The starting design is an antibody Fv that sits against proline-rich loops and a short helical stretch of its target, a bacterial (2Fe-2S) ferredoxin domain-containing protein.

The target sequence is: MPKPKYHVIVCTTTRPPGNPRGSCGEKGSKELVPAFFAEMEKRELFGQILVTESSCLGPCPIGATVVVYPDGTWYKGVKPADVAEIMEEHISNGRPVKRLAIPEEMWG

The starting design is: VH: QVQLVQSGAEVKKPGSSVKVSCKASGYTSDFYAIHWVRQAPGQGLEWIGVIYPVTDKTAYNQKFKGRATITADKSTSTAYMELSSLRSEDTAVYYCARTDFLYEYLDDLMDVWGQGTLVTVSS VL: QIQLTQSPSSLSASVGDRVTITCSASSSVDDIYWYQQKPGKAPKAWIYKTSNLQSGVPSRFSGSGSGTDYTLTISSLQPEDFATYYCQQNYDAPYTFGGGTKVEIK

Predicted starting complex, target first:
Amino acid sequence: MPKPKYHVIVCTTTRPPGNPRGSCGEKGSKELVPAFFAEMEKRELFGQILVTESSCLGPCPIGATVVVYPDGTWYKGVKPADVAEIMEEHISNGRPVKRLAIPEEMWG
Amino acid sequence: QVQLVQSGAEVKKPGSSVKVSCKASGYTSDFYAIHWVRQAPGQGLEWIGVIYPVTDKTAYNQKFKGRATITADKSTSTAYMELSSLRSEDTAVYYCARTDFLYEYLDDLMDVWGQGTLVTVSS
Amino acid sequence: QIQLTQSPSSLSASVGDRVTITCSASSSVDDIYWYQQKPGKAPKAWIYKTSNLQSGVPSRFSGSGSGTDYTLTISSLQPEDFATYYCQQNYDAPYTFGGGTKVEIK
């Protein structure tokens, strides 16, 4: 397999209902993975993009969390309807989707 | 150097309410939680609840639901815990503590604590 | 609610002793967190995610466990280790603490 150009990491952690931190899974993050695969197939990108499910990445309270490397762009509040925009703007055209990104000044 | 500074000690009569403040300084991120924990004299730690100021989401220990109200004012970086219908057994030191949830390796660790606020309930 | 039972509730040991504190959960949790508290002071974060030492915590401290059974160990007790140690779970609401273990030097 050639080295992927992008690595998309999708948090799918699910916590007990009522946990105050919440979880990306309870925010529907498990539906994001098939949405990414559908877009990859449509765009013929399987050799260029790797999509990985992960445990908690930290920002579950503002999830669902999706991270795209090598850029290091951390997305918050991602819904299945956002996946096509991420694929088109960020993956295909190199333009991270600013409305979903955690602002850079928030990282210490 | 993140710091949490709480309001001063309070003496209250049974049946009244108390509101304790917790002001944060040194933060560079909006992505934190503020927990409230109390400790009665000579006793252990008891979780009251939490607020996530960025989403305004709260959760409470069922023991305090209906009496405790946790709020936050993002513009002043201040959280508040109000406890109503006070009883003598509510005499305790009340702590605020924070979690920074952007850093997974910290998880829900309460890594910074306020100095505590003694609330004494006596007739 | 997940109840945490600490044992022993207090102990007295000599400088240099190996000390083990246990924390037993009423149902499985993912991790246990430990806090150190000295008299008149707020608790301090000590061990997170079962086995990870907070910055500044001496390497004589260690944590281990899984499921329902967790421990904090001090390999060689020092005078500055006098404190009460609390375990805590944040897996399910309400978050709960153990009853504490007071460590005293003989």

All structures and outcomes here are computed, with a predicted interface standing in for experimental measurement. Binder residues are marked HC (heavy chain) or LC (light chain) and numbered sequentially along each chain, not by an antibody scheme.

Target Pro20 lies among HC Trp47, Val50, Tyr52 and Ala59 and LC Ala93 and Tyr95, while target Arg21 pairs with HC Asp107 and Asp108. CDR-L3 meets target Pro16 and Asn19, CDR-H3 covers target Pro59, Pro61 and Trp107, and CDR-H1 reaches target Ile62, Ile102 and Met106. Each round modifies the best design so far, called the parent sequence, and is judged against it.

The first round makes HC p.Phe101Asp in CDR-H3, replacing a ring that rests on target Pro59 and Pro61. If this substitution goes ahead, the parent sequence is predicted to remain the better binder. The variant cannot be placed on the target with confidence. Aromatic faces stack well against proline rings, and a small, charged aspartate probably cannot supply that packing.

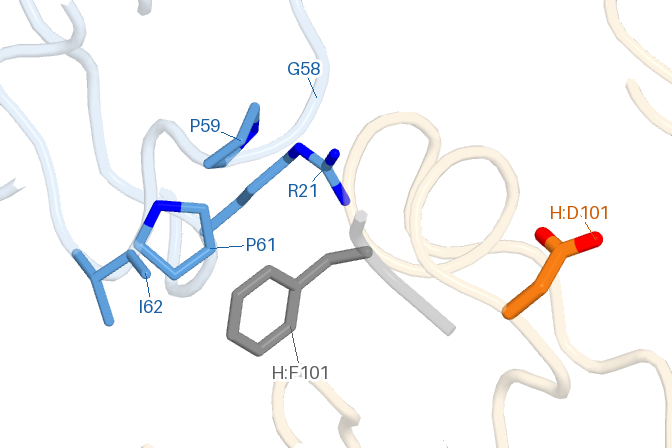
HC p.Phe101Asp is laid onto the parent pose near target Pro59 and Pro61, with the old side chain gray, the new one orange and target residues blue. The close-ups each come from a single predicted structure, whose polar contacts are dashed; the text counts only contacts that most of the models share.

The second round introduces HC p.Lys57Asp in CDR-H2, where the lysine only grazes target Pro20. Checked in silico, the charge reversal looks neutral for binding and is not kept. The aspartate brushes target Pro61. Elsewhere, HC Glu104 gains salt bridges to target Arg15 and Arg21, HC Thr28 gains a backbone hydrogen bond to target Gly108, and HC Phe31 leaves target Ile62, with no apparent net benefit.

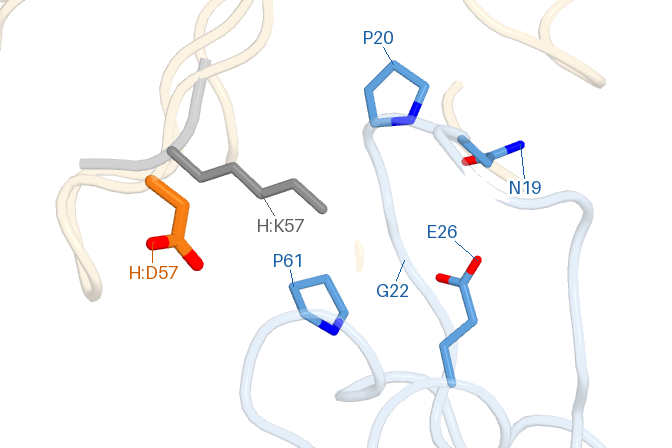
HC p.Lys57Asp is shown with target Pro20, Glu26 and Pro61.

The third round combines HC p.Phe31Tyr, HC p.Val54Met and HC p.Phe101Lys. In the parent sequence, HC Phe31 lies against target Ile62, Ile102 and Met106, HC Val54 skims target Ile62, and HC Phe101 covers target Pro59 and Pro61. The combination seems strongly unfavorable to predicted binding. No reliable pose emerges. A charge at HC position 101 is a plausible cause, given the first round, but the three effects cannot be separated.

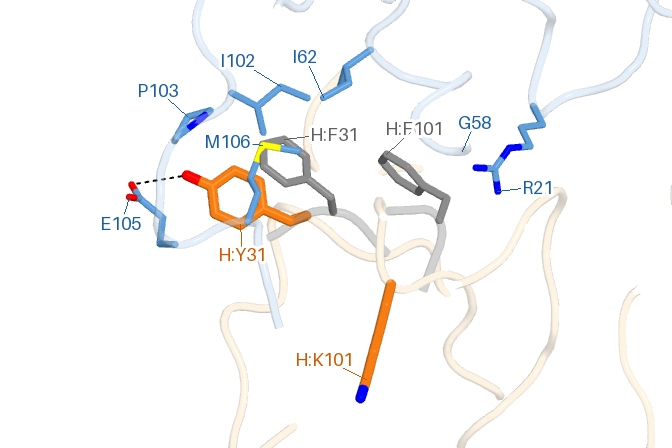
HC p.Phe31Tyr and HC p.Phe101Lys appear with target Arg21, Ile62, Ile102 and Met106.

In the fourth round, LC p.Asp92Leu replaces a CDR-L3 aspartate in faint contact with target Pro16, Pro17 and Asn19. If it is made, the variant is expected only to match the parent sequence as a binder. The leucine settles against target Pro16, while HC Phe31 loses target Ile102, so the gain and loss may cancel.

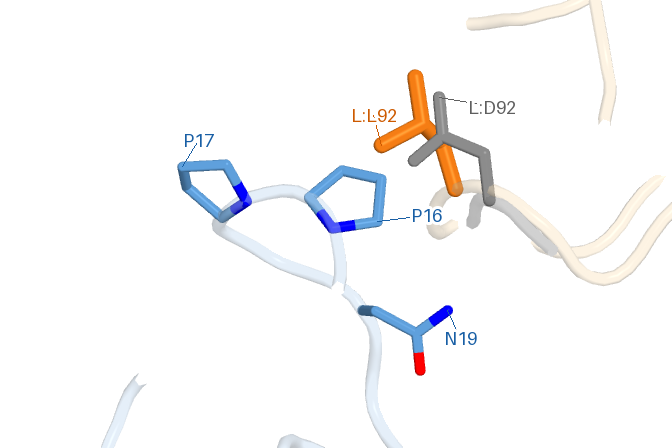
LC p.Asp92Leu is shown beside target Pro16, Pro17 and Asn19.

The fifth round brings together HC p.Asp30Gly, HC p.Tyr32Leu and HC p.Glu104Asp. In CDR-H1, HC Asp30 leans on target Met106 and HC Tyr32 has no stable contact; in CDR-H3, HC Glu104 just reaches target Cys56 and Gly58. Evaluated computationally, the set leaves binding about level and is not retained. HC Gly30 forms a backbone hydrogen bond with target Met106, HC Leu32 remains unengaged, and HC Asp104 rests on target Cys56. HC Phe31 trades target Ile62 for Pro59, suggesting a rearrangement of similar overall value.

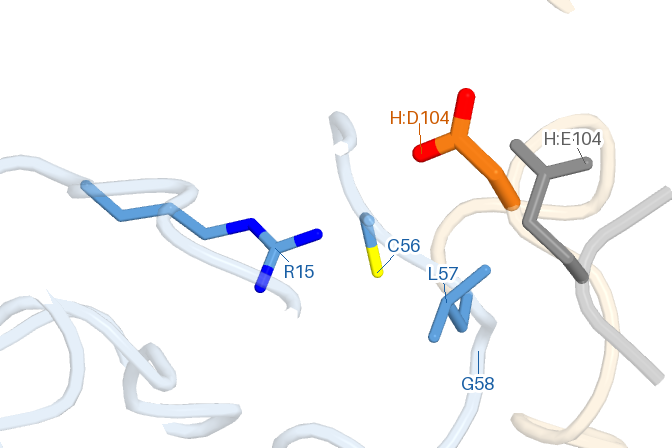
HC p.Glu104Asp appears with target Arg15, Cys56, Leu57 and Gly58.

The sixth round tests HC p.Phe31Lys, HC p.Asp108Tyr and LC p.Asp92Glu. These alter, respectively, the ring on target Ile62, Ile102 and Met106, a salt bridge to target Arg21, and a light contact around target Pro16. Placed in the parent sequence, they seem highly damaging to modelled binding. The complex has no dependable arrangement. Lysine on a nonpolar patch and removal of an acidic partner for the arginine could both contribute, though neither is isolated.

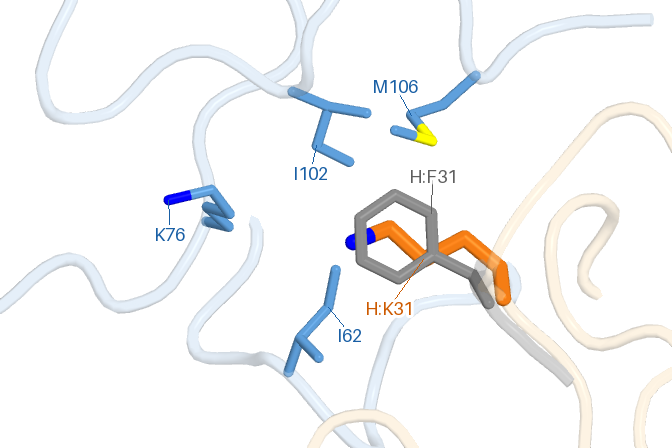
HC p.Phe31Lys is laid onto the parent pose among target Ile62, Lys76, Ile102 and Met106.

The seventh round makes LC p.Asp92Asn, removing the charge from the residue that skirts target Pro16, Pro17 and Asn19. If it goes ahead, predicted binding stays about equal to that of the parent sequence. The asparagine still grazes both prolines, and HC Asp108 loses its packing against target Arg21. Negative charge at LC position 92 appears dispensable.

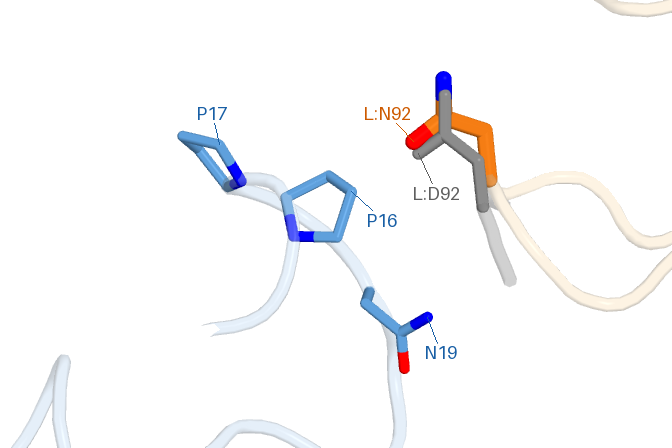
LC p.Asp92Asn is drawn with target Pro16, Pro17 and Asn19.

In the eighth round, LC p.Tyr91His changes a residue that lies against target Pro16 and makes a backbone hydrogen bond to target Asn19. Checked in silico, it looks like neither an upgrade nor a downgrade. Histidine keeps that bond but gives up the proline packing, and LC Asn90 loses its own bond to target Asn19. The contacts do not explain why these losses cost so little.

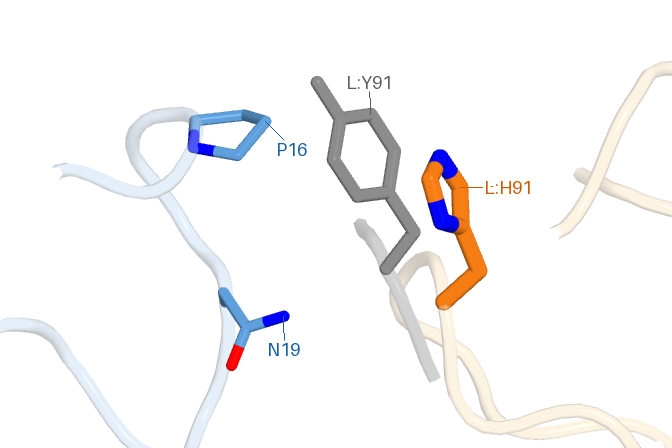
LC p.Tyr91His is shown next to target Pro16 and Asn19.

The ninth round joins HC p.Phe101Asn, HC p.Asp108Tyr and LC p.Tyr91Ser. The original residues engage target Pro59 and Pro61, target Arg21, and target Pro16 and Asn19, respectively. Together, the substitutions seem very unfavorable to computed binding. No trustworthy pose is found. Losing two aromatic rings and a salt bridge at once probably removes too much support, although the share of each is unknown.

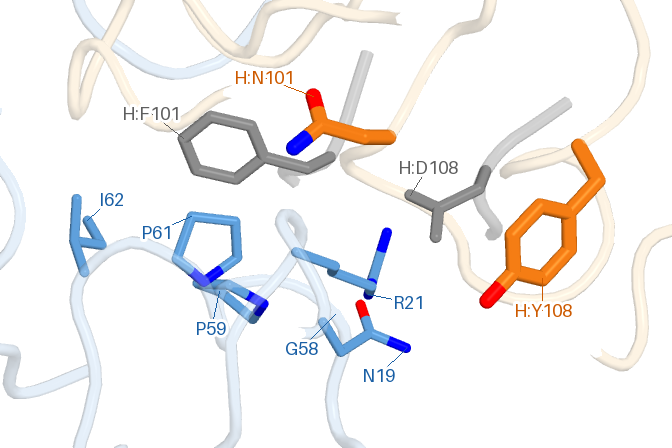
HC p.Phe101Asn and HC p.Asp108Tyr appear with target Asn19, Arg21, Pro59 and Pro61.

The tenth round introduces HC p.Leu102Trp in CDR-H3, where leucine touches target Pro59 and Trp107. If it is adopted, the variant is predicted to bind about as well as the parent sequence, which therefore stays. Tryptophan keeps both contacts and adds target Trp74, while HC Phe31 loses target Ile62. There appears to be room for a larger hydrophobe, but no reward for it.

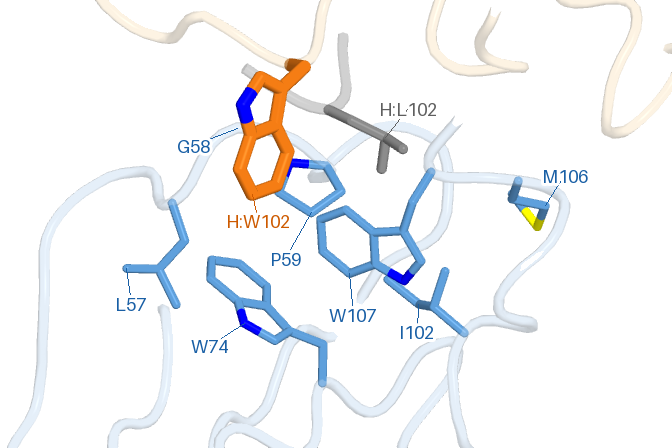
HC p.Leu102Trp is shown among target Pro59, Trp74 and Trp107.

In the eleventh round, HC p.Tyr52Asp replaces the CDR-H2 ring that meets target Pro20, Arg21 and Pro61. Examined in silico, it looks like a large downgrade in binding. The variant's placement is uncertain. The ring spans two target loops, and aspartate is probably too short and polar to do so, even with an arginine nearby.

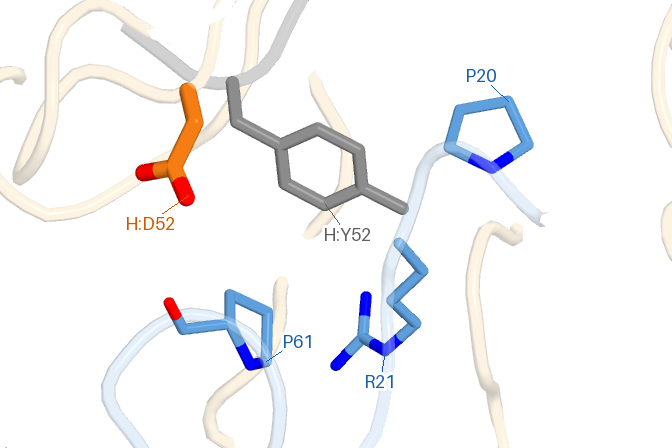
HC p.Tyr52Asp is drawn with target Pro20, Arg21 and Pro61.

The twelfth round makes LC p.Asn90Asp in CDR-L3, at a residue with a backbone hydrogen bond to target Asn19. In the parent sequence, it seems inconsequential for predicted binding. The bond persists, though HC Phe31 slips off target Ile62. An interaction involving the backbone plausibly tolerates this swap between similarly shaped side chains.

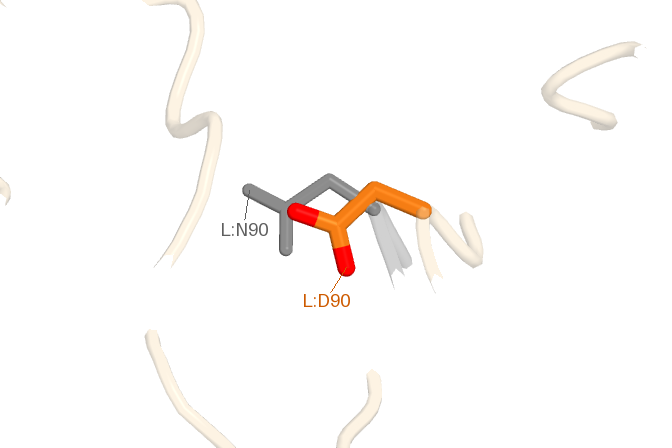
LC p.Asn90Asp is shown with no target residue near enough to be drawn.

The thirteenth round places HC p.Phe101Glu at the ring covering target Pro59 and Pro61. If it goes ahead, the parent sequence is expected to be by far the better binder. No convincing complex is modelled. Every variant with a polar or charged residue here fares worse, which suggests that these prolines need nonpolar cover that glutamate's extra length over aspartate cannot provide.

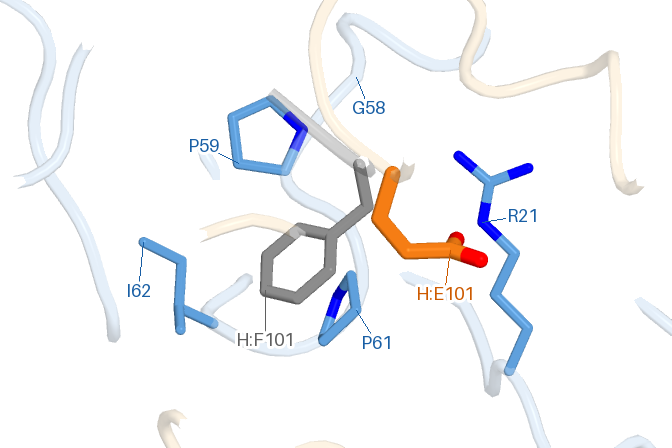
HC p.Phe101Glu appears beside target Gly58, Pro59, Pro61 and Ile62.

In the fourteenth round, LC p.Tyr95Val changes a CDR-L3 ring lying against target Pro20. Checked computationally, it looks like a downgrade in binding. Without a reliable pose, the new contacts are unknown, but valine, although hydrophobic, is probably too short to line the pocket around that proline.

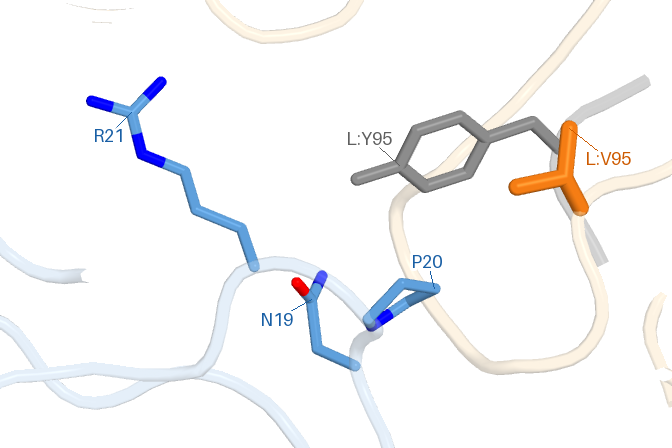
LC p.Tyr95Val is shown with target Asn19, Pro20 and Arg21.

The fifteenth round tries LC p.Tyr95Trp at the same contact with target Pro20. This substitution seems to make little difference to modelled binding, and tyrosine is retained. Tryptophan preserves the packing on the proline. Taken with the valine result, this suggests that a broad aromatic face matters more than the tyrosine hydroxyl.

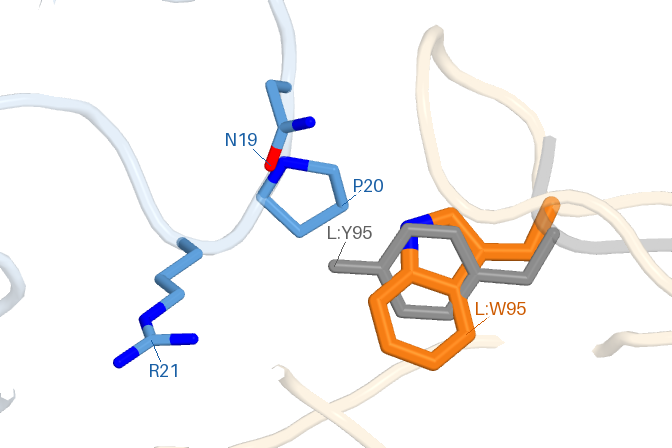
LC p.Tyr95Trp is shown with target Asn19, Pro20 and Arg21.

The sixteenth round introduces HC p.Asp107Gly in CDR-H3, where aspartate holds target Arg21 through a salt bridge and a backbone hydrogen bond. If it is made, the parent sequence is predicted to be outperformed as a binder, so the variant takes its place. Glycine scarcely contacts target Arg21, but HC Glu104 now forms a salt bridge with it. A more flexible, less crowded loop may accommodate the arginine better. The new bridge alone is an incomplete explanation, since it also appears in the second round without benefit.

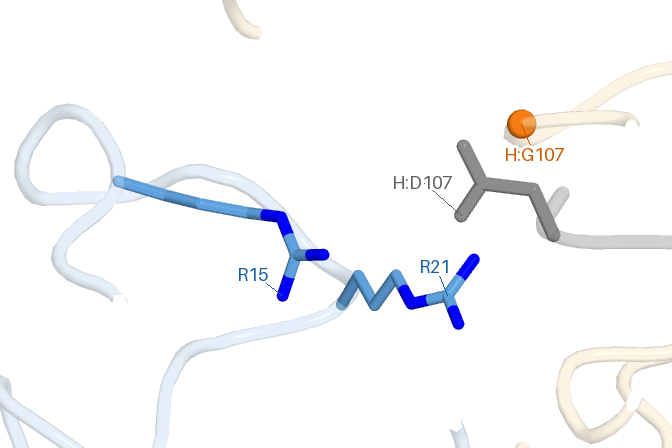
HC p.Asp107Gly is drawn with target Arg15 and Arg21.

In the seventeenth round, LC p.Ala93Gly alters a CDR-L3 residue resting on target Pro20. Checked in silico, it looks like a binding upgrade and joins HC p.Asp107Gly in the parent sequence. Glycine exchanges the proline contact for a backbone-to-backbone hydrogen bond with target Gly18, and HC Tyr52 also stops packing against target Pro20. Its conformational freedom may let the two main chains approach more comfortably.

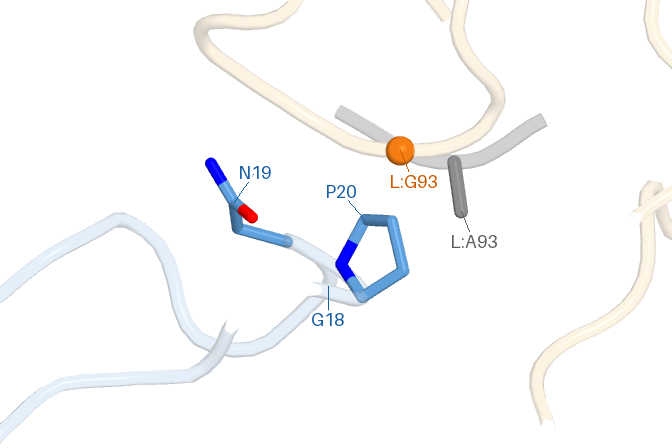
LC p.Ala93Gly appears beside target Gly18, Asn19 and Pro20.

The eighteenth round combines HC p.Tyr52Phe, LC p.Asp31Asn and LC p.Asp92Tyr. In the current parent sequence, HC Tyr52 meets target Arg21 and Pro61, LC Asp31 in CDR-L1 has no lasting contact, and LC Asp92 rests on target Pro16. The set seems favorable to predicted binding and is carried forward. HC Phe52 keeps its partners and regains target Pro20, LC Tyr92 lies on target Pro16, and LC Asn31 remains unengaged, while LC Gly93 loses its bond to target Gly18. Better aromatic cover of the prolines could explain the gain, but no single substitution can be credited.

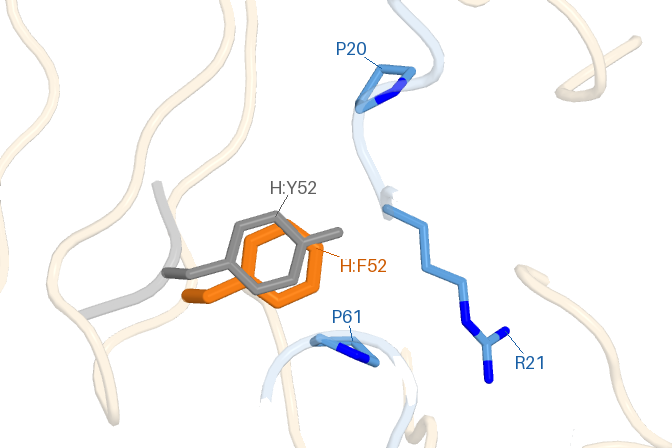
HC p.Tyr52Phe is drawn with target Pro20, Arg21 and Pro61.

The best design overall carries HC p.Tyr52Phe and p.Asp107Gly with LC p.Asp31Asn, p.Asp92Tyr and p.Ala93Gly. It is predicted to be a far better binder than the starting design, although confidence in its modelled interface is moderate.

Its sequence is: VH: QVQLVQSGAEVKKPGSSVKVSCKASGYTSDFYAIHWVRQAPGQGLEWIGVIFPVTDKTAYNQKFKGRATITADKSTSTAYMELSSLRSEDTAVYYCARTDFLYEYLGDLMDVWGQGTLVTVSS VL: QIQLTQSPSSLSASVGDRVTITCSASSSVDNIYWYQQKPGKAPKAWIYKTSNLQSGVPSRFSGSGSGTDYTLTISSLQPEDFATYYCQQNYYGPYTFGGGTKVEIK

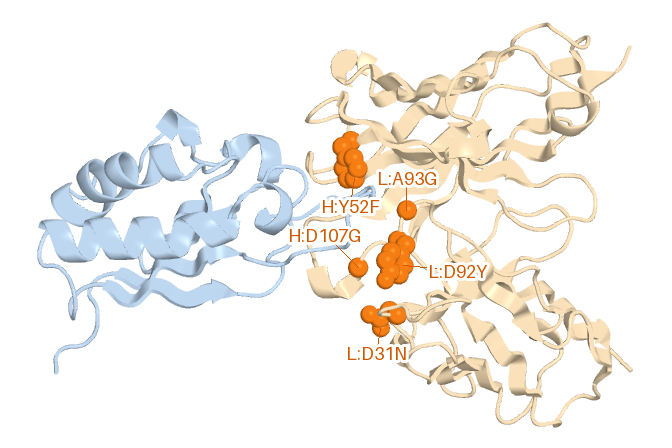
The whole final complex is shown with the target pale blue, the binder pale orange and side chains that differ from the start as orange spheres.

The predictions favor a binder that meets this target's prolines with aromatic rings. The clearest cases are HC Phe101 on target Pro59 and Pro61, phenylalanine or tyrosine at HC position 52 between target Pro20 and Pro61, and tyrosine or tryptophan at LC position 95 on target Pro20. HC Phe31 and a hydrophobe at HC position 102 cover the patch around target Ile102, Met106 and Trp107, although HC Phe31 is never changed alone. Target Arg21 keeps acidic partners in HC Glu104 and Asp108, and target Asn19 is held by backbone hydrogen bonds with LC positions 90 and 91.

Around those anchors, the predictions favor glycine at HC position 107 and LC position 93, and tolerate varied chemistry at LC position 92. They argue against charge in place of the rings at HC positions 52 and 101, against a short side chain at LC position 95, and against removing aromatic packing and HC Asp108 together.